# Shaping a minibinder against a DUF4864 protein

A tyrosine near the start of the target chain lay where both helices and a strand of a 67-residue minibinder converged. The target was a DUF4864 domain-containing protein from Alphaproteobacteria, possibly just one domain of it.

Target: MKYILLITISLFFLKNDKALSNVLPNDIFSSVEVIELQMNSLQTNSKVNNAGIYQCWLFAHPENKKYTGPFSNFKRMIADTSYKVLLNSLKFKTNLISKNKKIAKYSVDIDAYDNKRYNLTWVLEKATLDQNCKNCWMTTSVTQPQFIGLLN

Starting binder: SNEEIDFLVRISRKILAHQLKDKAQVDRLVAEIRSAMERGESVLVKGKGKNAAGQPFEIAIAVIKVD

This is the structural model for those sequences.
Amino acid sequence: MKYILLITISLFFLKNDKALSNVLPNDIFSSVEVIELQMNSLQTNSKVNNAGIYQCWLFAHPENKKYTGPFSNFKRMIADTSYKVLLNSLKFKTNLISKNKKIAKYSVDIDAYDNKRYNLTWVLEKATLDQNCKNCWMTTSVTQPQFIGLLN
Amino acid sequence: SNEEIDFLVRISRKILAHQLKDKAQVDRLVAEIRSAMERGESVLVKGKGKNAAGQPFEIAIAVIKVD
């Protein structure tokens, strides 16, 4: 069973009815939690609005966004390439490869909708120069999925 | 699954604790989220706090079931 996490913050005396919004980058999240947020959003993506792909893109490091942006481009990259195996995947597991104060690398195994298992390497870096979120872990790269076996 | 519940509860606690300075309120709201997820239900929780300027605010977290 899958769940979507949505948040709103409103000033009590302004009485604004803001729509629920996405989870934004914040230095309270660890590097592995960023992967989990991205993968949870991809697992629950709807092709109608691609809100899960958008949630994933919000955690893309500015250096990644230079090559994958704008969002319409990022959406096509996920949906129309080998990366589509991430969409609506059944399970994922992260394993730490290496981590220091600035860079983290994880091996991520996924059980995809096509009943195949894939491995990807997720690299995250602290966005120390990003005015929107200093010292936030953000994803700089994800390798192409490598087939590693059948689920049955 | 238990892994998904633990993850979303952990994220929700971090967000609520970051915004609210009331541990008892955070604990109560997180328990409400966990309980709803263990029942397989969607949940909306609301917390009240004050920002740095002393203005009262409300934070809401929705955990919405997707079938």

The binder's second strand paired with the target's N-terminal strand, while its first helix lay against target residues I28 to L37. Every structure and binding outcome described here was computed, not measured. Each round altered the working design, the best so far. Residues belong to the binder unless labelled as the target's.

## The first helix and its neighbours

Round 1 combined L8->Y, K14->R and E41->L. L8 touched target Y3 and L5, and E41 grazed target Y3. K14 formed a salt bridge with target E33 and hydrogen-bonded to the backbone of target I28. The set was predicted to diminish binding sharply. No reliable binding arrangement emerged, although arginine preserved the charge.

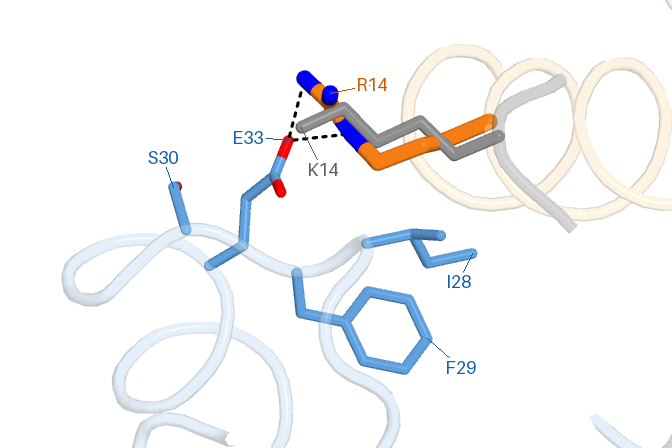
K14->R beside target I28 and E33, with the old side chain gray, the new one orange and target residues blue. Throughout, dashed lines are the polar contacts of just the one model drawn; only those that persist from model to model count as bonds in the text.

Round 2 tried I15->F and E58->H. I15 rested against target I7 and F29, and E58 paired its backbone with target S10. The variant came out far behind in the prediction, with its placement uncertain. A ring at 15 may have crowded the hydrophobic contact.

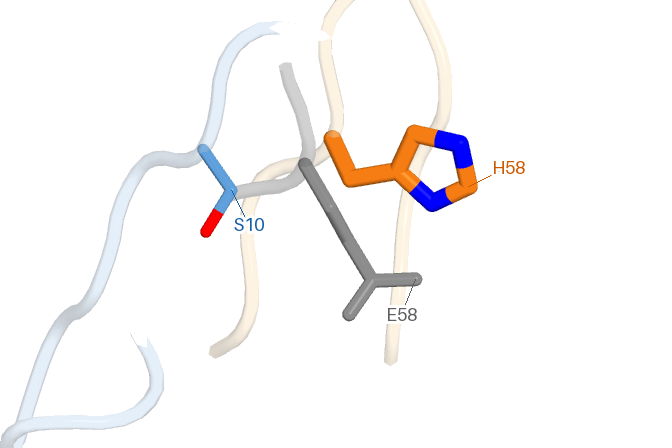
E58->H beside target S10.

Round 3 made F7->A and R10->Q. F7 lay against target E36 and L37, while R10 formed salt bridges with target E33 and E36. A much weaker binder was expected. The model found no dependable fit, plausibly because hydrophobic surface and charge pairing disappeared together.

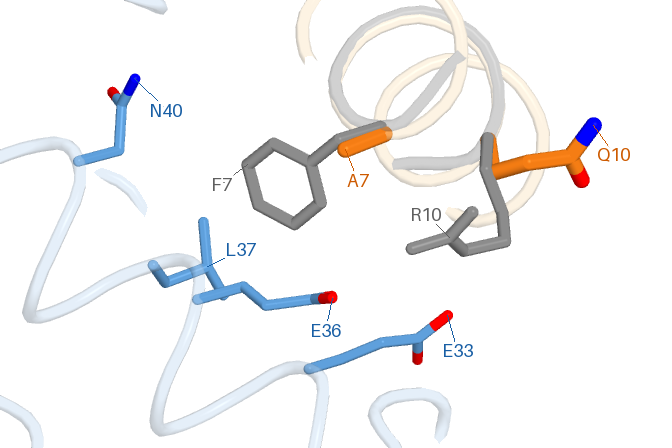
F7->A and R10->Q, overlaid on the working design, near target E33, E36 and L37.

Round 4 paired I15->Y, again facing target I7 and F29, with M37->A, where the second helix met target Y3. It came out behind in the prediction and lacked a trustworthy arrangement. Both aromatics tried at 15 may have been too bulky, though neither was tested alone.

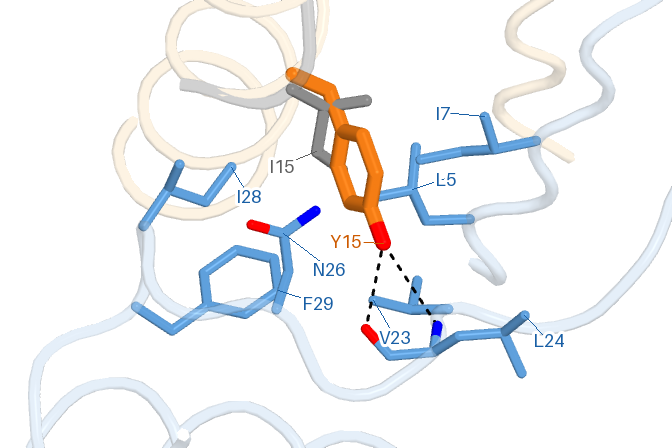
I15->Y near target I7 and F29.

In round 5, R10->N replaced the partner of target E33 and E36, and A62->L enlarged a residue that touched target L20 and paired with target L6. Predicted binding fell steeply, and the complex was poorly defined. Like glutamine, asparagine could not form the salt bridges.

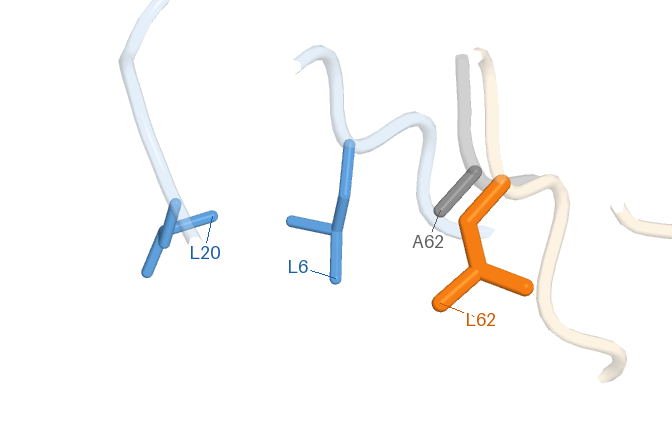
A62->L beside target L6 and L20.

Round 6 brought L8->Y, beside target Y3 and L5, together with H18->L, beside target I28. Predicted binding was essentially unchanged, and the starting binder remained the working design. Both positions kept their partners, and Y8 added a hydrogen bond to the backbone of target Y3. Tyrosine could therefore fit here, suggesting that it alone did not explain round 1.

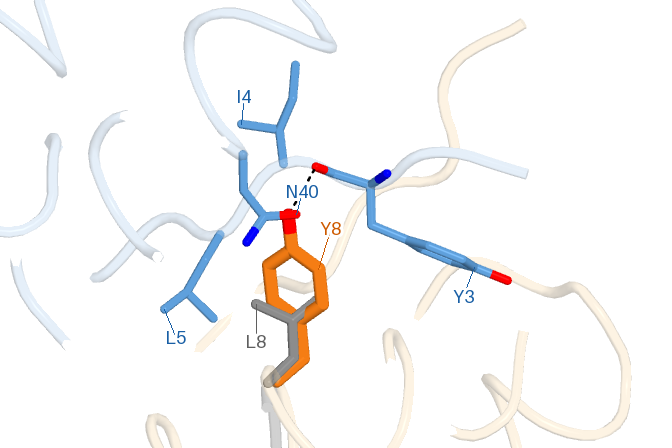
L8->Y near target Y3 and L5.

## Along the paired strands

Round 7 tested M37->L, against target Y3, and E58->K, opposite target S10. The pair was predicted to boost binding and became the working design. L37 retained its contact, while K58 kept the backbone bond and reached target F12. Lysine's long hydrocarbon stem may have suited that ring, though either substitution could have contributed.

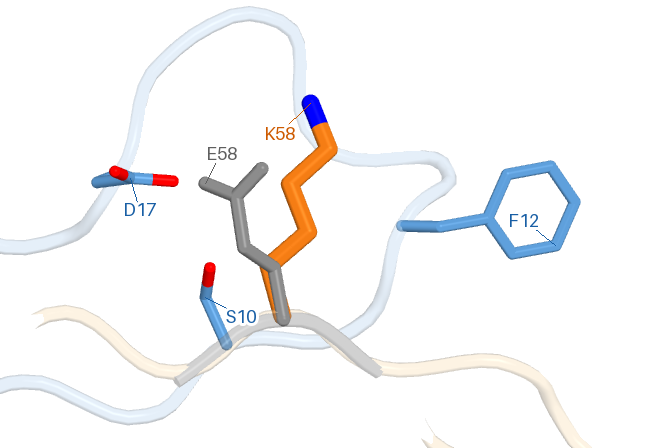
E58->K near target S10, F12 and D17.

Round 8 introduced N51->D, at a residue brushing target L11, and V63->T, at one touching target Y3. The design was expected to be a far weaker binder and had no convincing placement. Both substitutions increased polarity beside hydrophobic side chains, a possible cost.

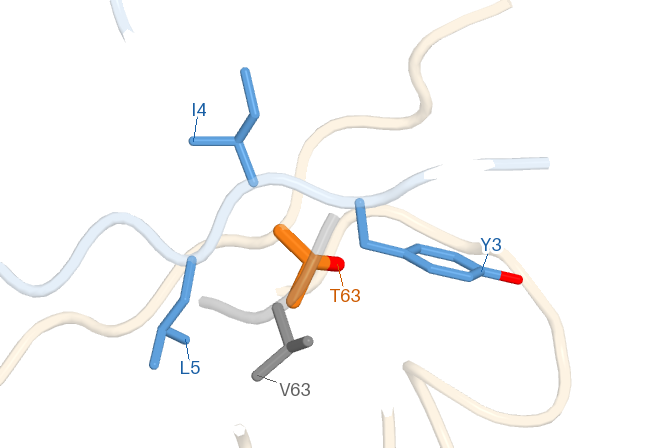
V63->T near target Y3 and L5.

Round 9 combined I11->N, H18->I and P56->L. I11 nestled among target L5, F29, E33 and L37; H18 touched target I28; P56 lay against target F12 and paired with its backbone. The variant came out far behind in the prediction, without a reliable fit. Burying a polar amide at 11 was the likeliest problem.

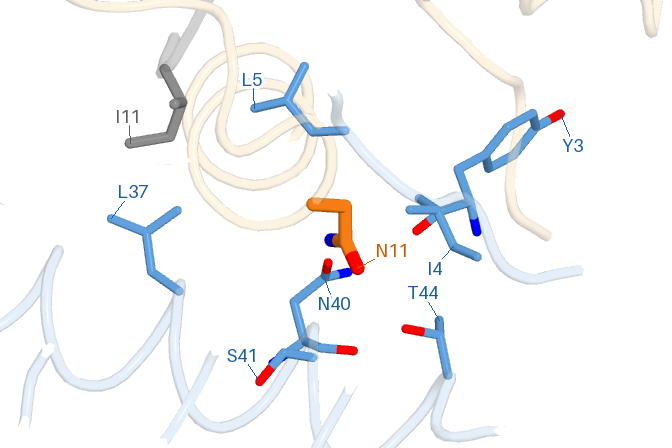
I11->N, overlaid on the working design, near target L5 and L37.

Round 10 made K58->F, beside target S10 and F12, and I61->Q, beside target I7. These were predicted to diminish binding greatly, leaving the arrangement unresolved. Glutamine may have disrupted the hydrophobic face of the strand.

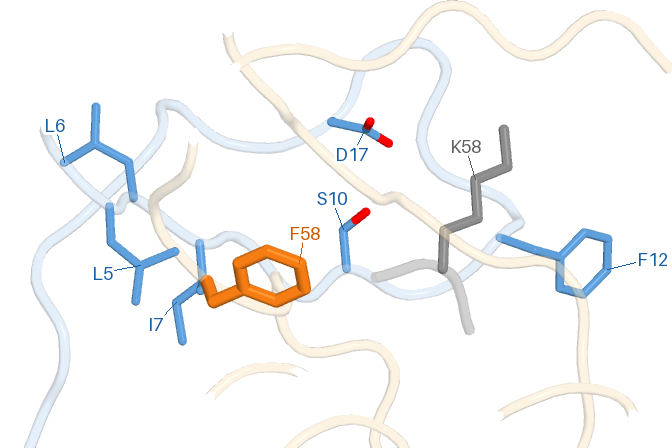
K58->F, overlaid on the working design, near target S10 and F12.

Round 11 joined Q19->M, against target I9, with A62->L, at target L6 and L20. A weaker binder was expected. M19 kept its partner and L62 added side-chain contact with target L6, but F57 lost target I9 and I61 lost target I7, even as I59 gained it. The extra bulk may have shifted the strand.

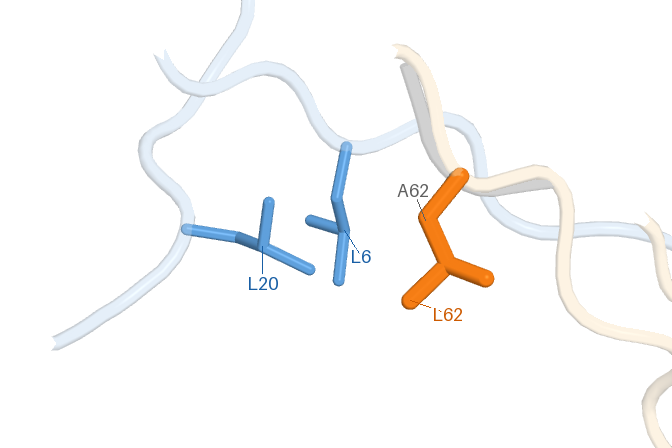
A62->L beside target L6 and L20.

Round 12 tried L44->R, A60->Q and V66->A. L44 had no consistent target contact, A60 paired with target T8, and V66 paired with target K2 while touching target I4. The trio came out ahead in the prediction and was carried forward. The backbone bonds survived, Q60 reached target L20, R44 grazed it, and A66 also met target T44. The longer side chains may have extended the interface, but no substitution was isolated.

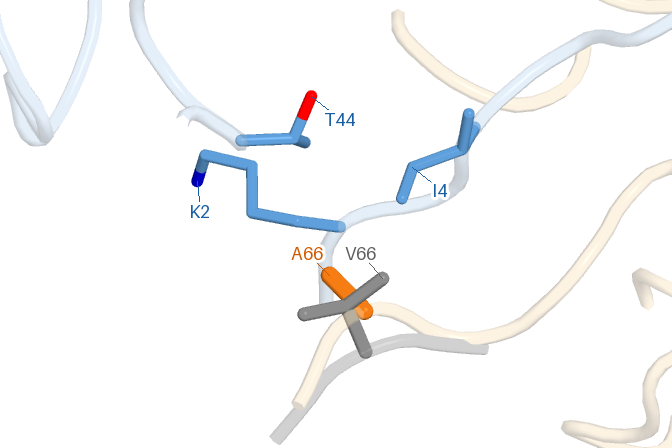
V66->A near target K2, I4 and T44.

## Around the target's N-terminus

Round 13 made E4->Y and V63->L. E4 touched target K2 and hydrogen-bonded to the backbone of target Y3, whose side chain met V63. Together they were predicted to boost binding, giving a new working design. Y4 kept those contacts and both touched and hydrogen-bonded to target N40, while L63 extended to target L5. Elsewhere, E41 gained a hydrogen bond with target Y3, and Q55 reached target L11. The larger side chains probably filled the site better.

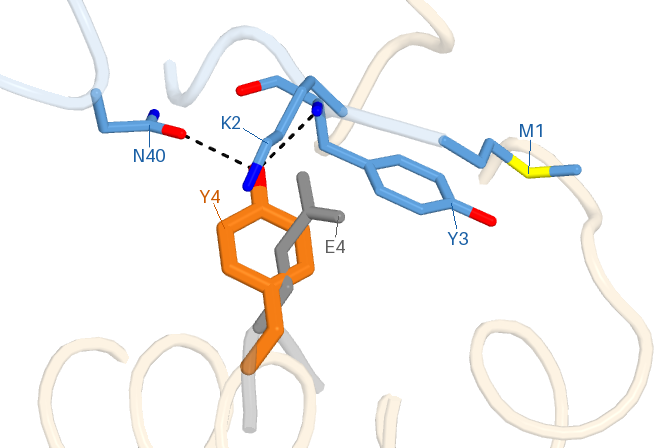
E4->Y near target K2, Y3 and N40.

Round 14 combined L8->Y, next to target Y3, with A53->D, in a loop without steady target contact. The design came out behind in the prediction. Y8 again bonded to the backbone of target Y3 and touched target L5, but Y4 lost its bond to target N40, and I11 lost target L37. Tyrosines at 4 and 8 may have competed for room.

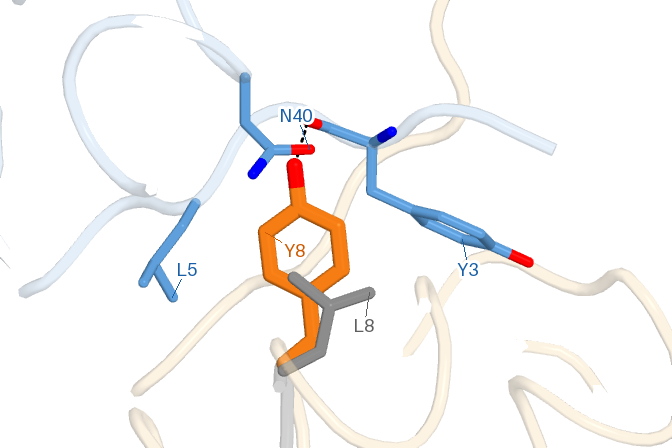
L8->Y near target Y3, L5 and N40.

Round 15 tested Y4->E, F7->H and A62->Y. Y4 engaged target K2, Y3 and N40; F7 covered target E36, L37 and N40; A62 touched target L20. A far weaker binder was expected, and no credible arrangement appeared. Glutamate at 4 had been tolerated earlier, so polarity at 7 or bulk at 62 probably contributed.

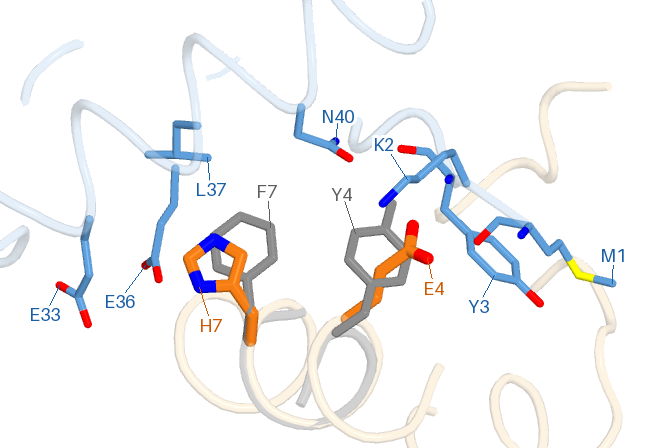
Y4->E and F7->H, overlaid on the working design, near target Y3, L37 and N40.

## The strands and their connecting loop

In round 16, K48->A shortened a residue touching target F12, and I61->N replaced one skimming target L5 and L6. Predicted binding dropped sharply. The binder sat differently, with neither new residue in steady contact. As in round 10, an amide at 61 may have unsettled the strand.

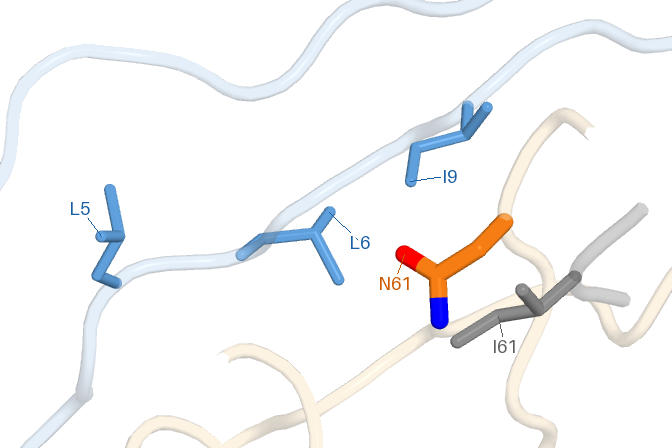
I61->N near target L5, L6 and I9.

Round 17 paired S42->I, at a loop residue brushing target Y3, with K58->N, at target S10 and F12. It came out far behind in the prediction. N58 kept both contacts, I42 had no steady partner, and Y4 lost its bond to target N40. These modest changes did not explain so large a fall.

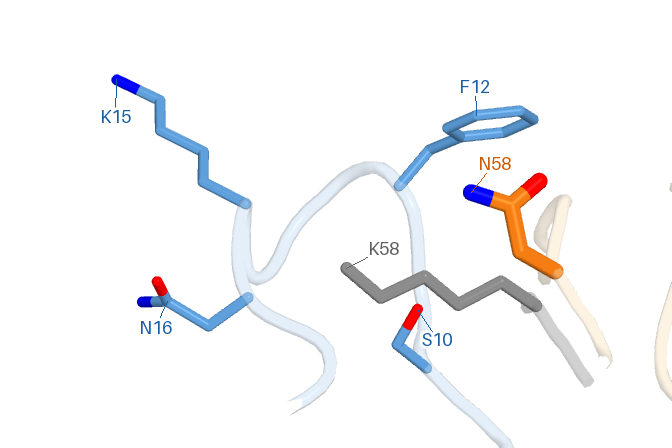
K58->N near target S10 and F12.

Round 18 made F7->L, against target E36, L37 and N40, and E41->W, at the loop's hydrogen bond with target Y3. The pair was predicted to diminish binding substantially. The binder shifted position, with L7 losing target N40 and W41 meeting target F13. Tryptophan may have favored a competing arrangement.

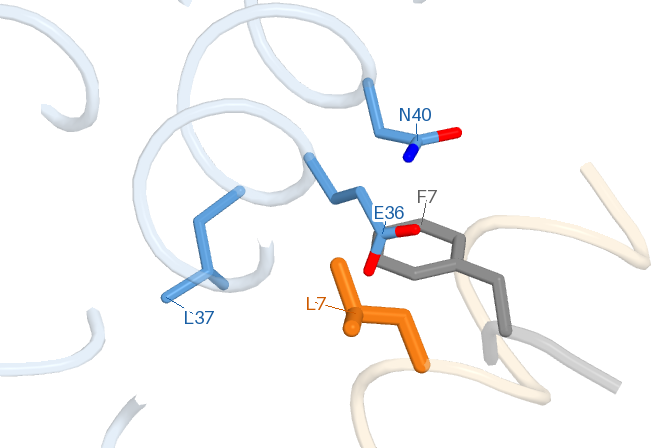
F7->L near target E36, L37 and N40.

## The whole interface

The best design came from round 13 and carried E4->Y, M37->L, L44->R, E58->K, A60->Q, V63->L and V66->A. It came out far ahead of the start in the prediction, with a confidently modelled interface.

Final binder: SNEYIDFLVRISRKILAHQLKDKAQVDRLVAEIRSALERGESVRVKGKGKNAAGQPFKIQIALIKAD

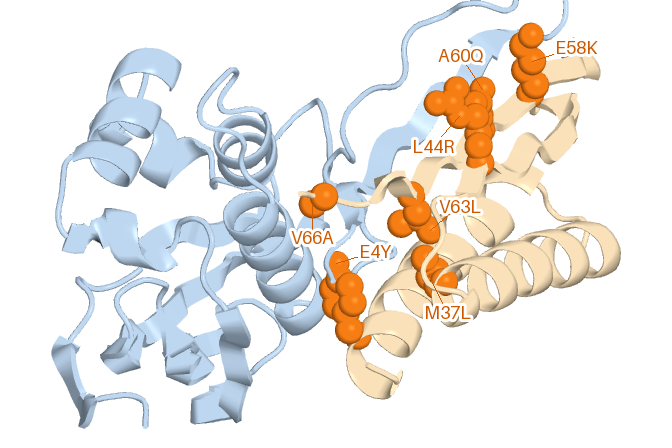
The final complex, with the target pale blue, the binder pale orange and substituted side chains as orange spheres.

Since substitutions always came in groups, individual preferences remained inferences. The predictions favored an unbroken backbone pairing, through binder positions 56, 58, 60, 62, 64 and 66, with the target strand from F12 to K2. Along it, they favored lysine at 58, a hydrophobic residue at 61 and a small one at 62, with leucines at 37 and 63 around target Y3.

On the first helix, they favored tyrosine at 4 reaching target N40, phenylalanine at 7, and aliphatic residues at 8, 11 and 15 against the hydrophobic patch of target Y3, L5, I7, F29 and L37. Positive charges at 10 and 14 complemented the acidic patch of target E33 and E36. The predictions argued against polar residues at 7, 11, 61 or 63, extra bulk at 15 or 62, hydrophobic replacements at 41 or 42, and removing the charge at 10.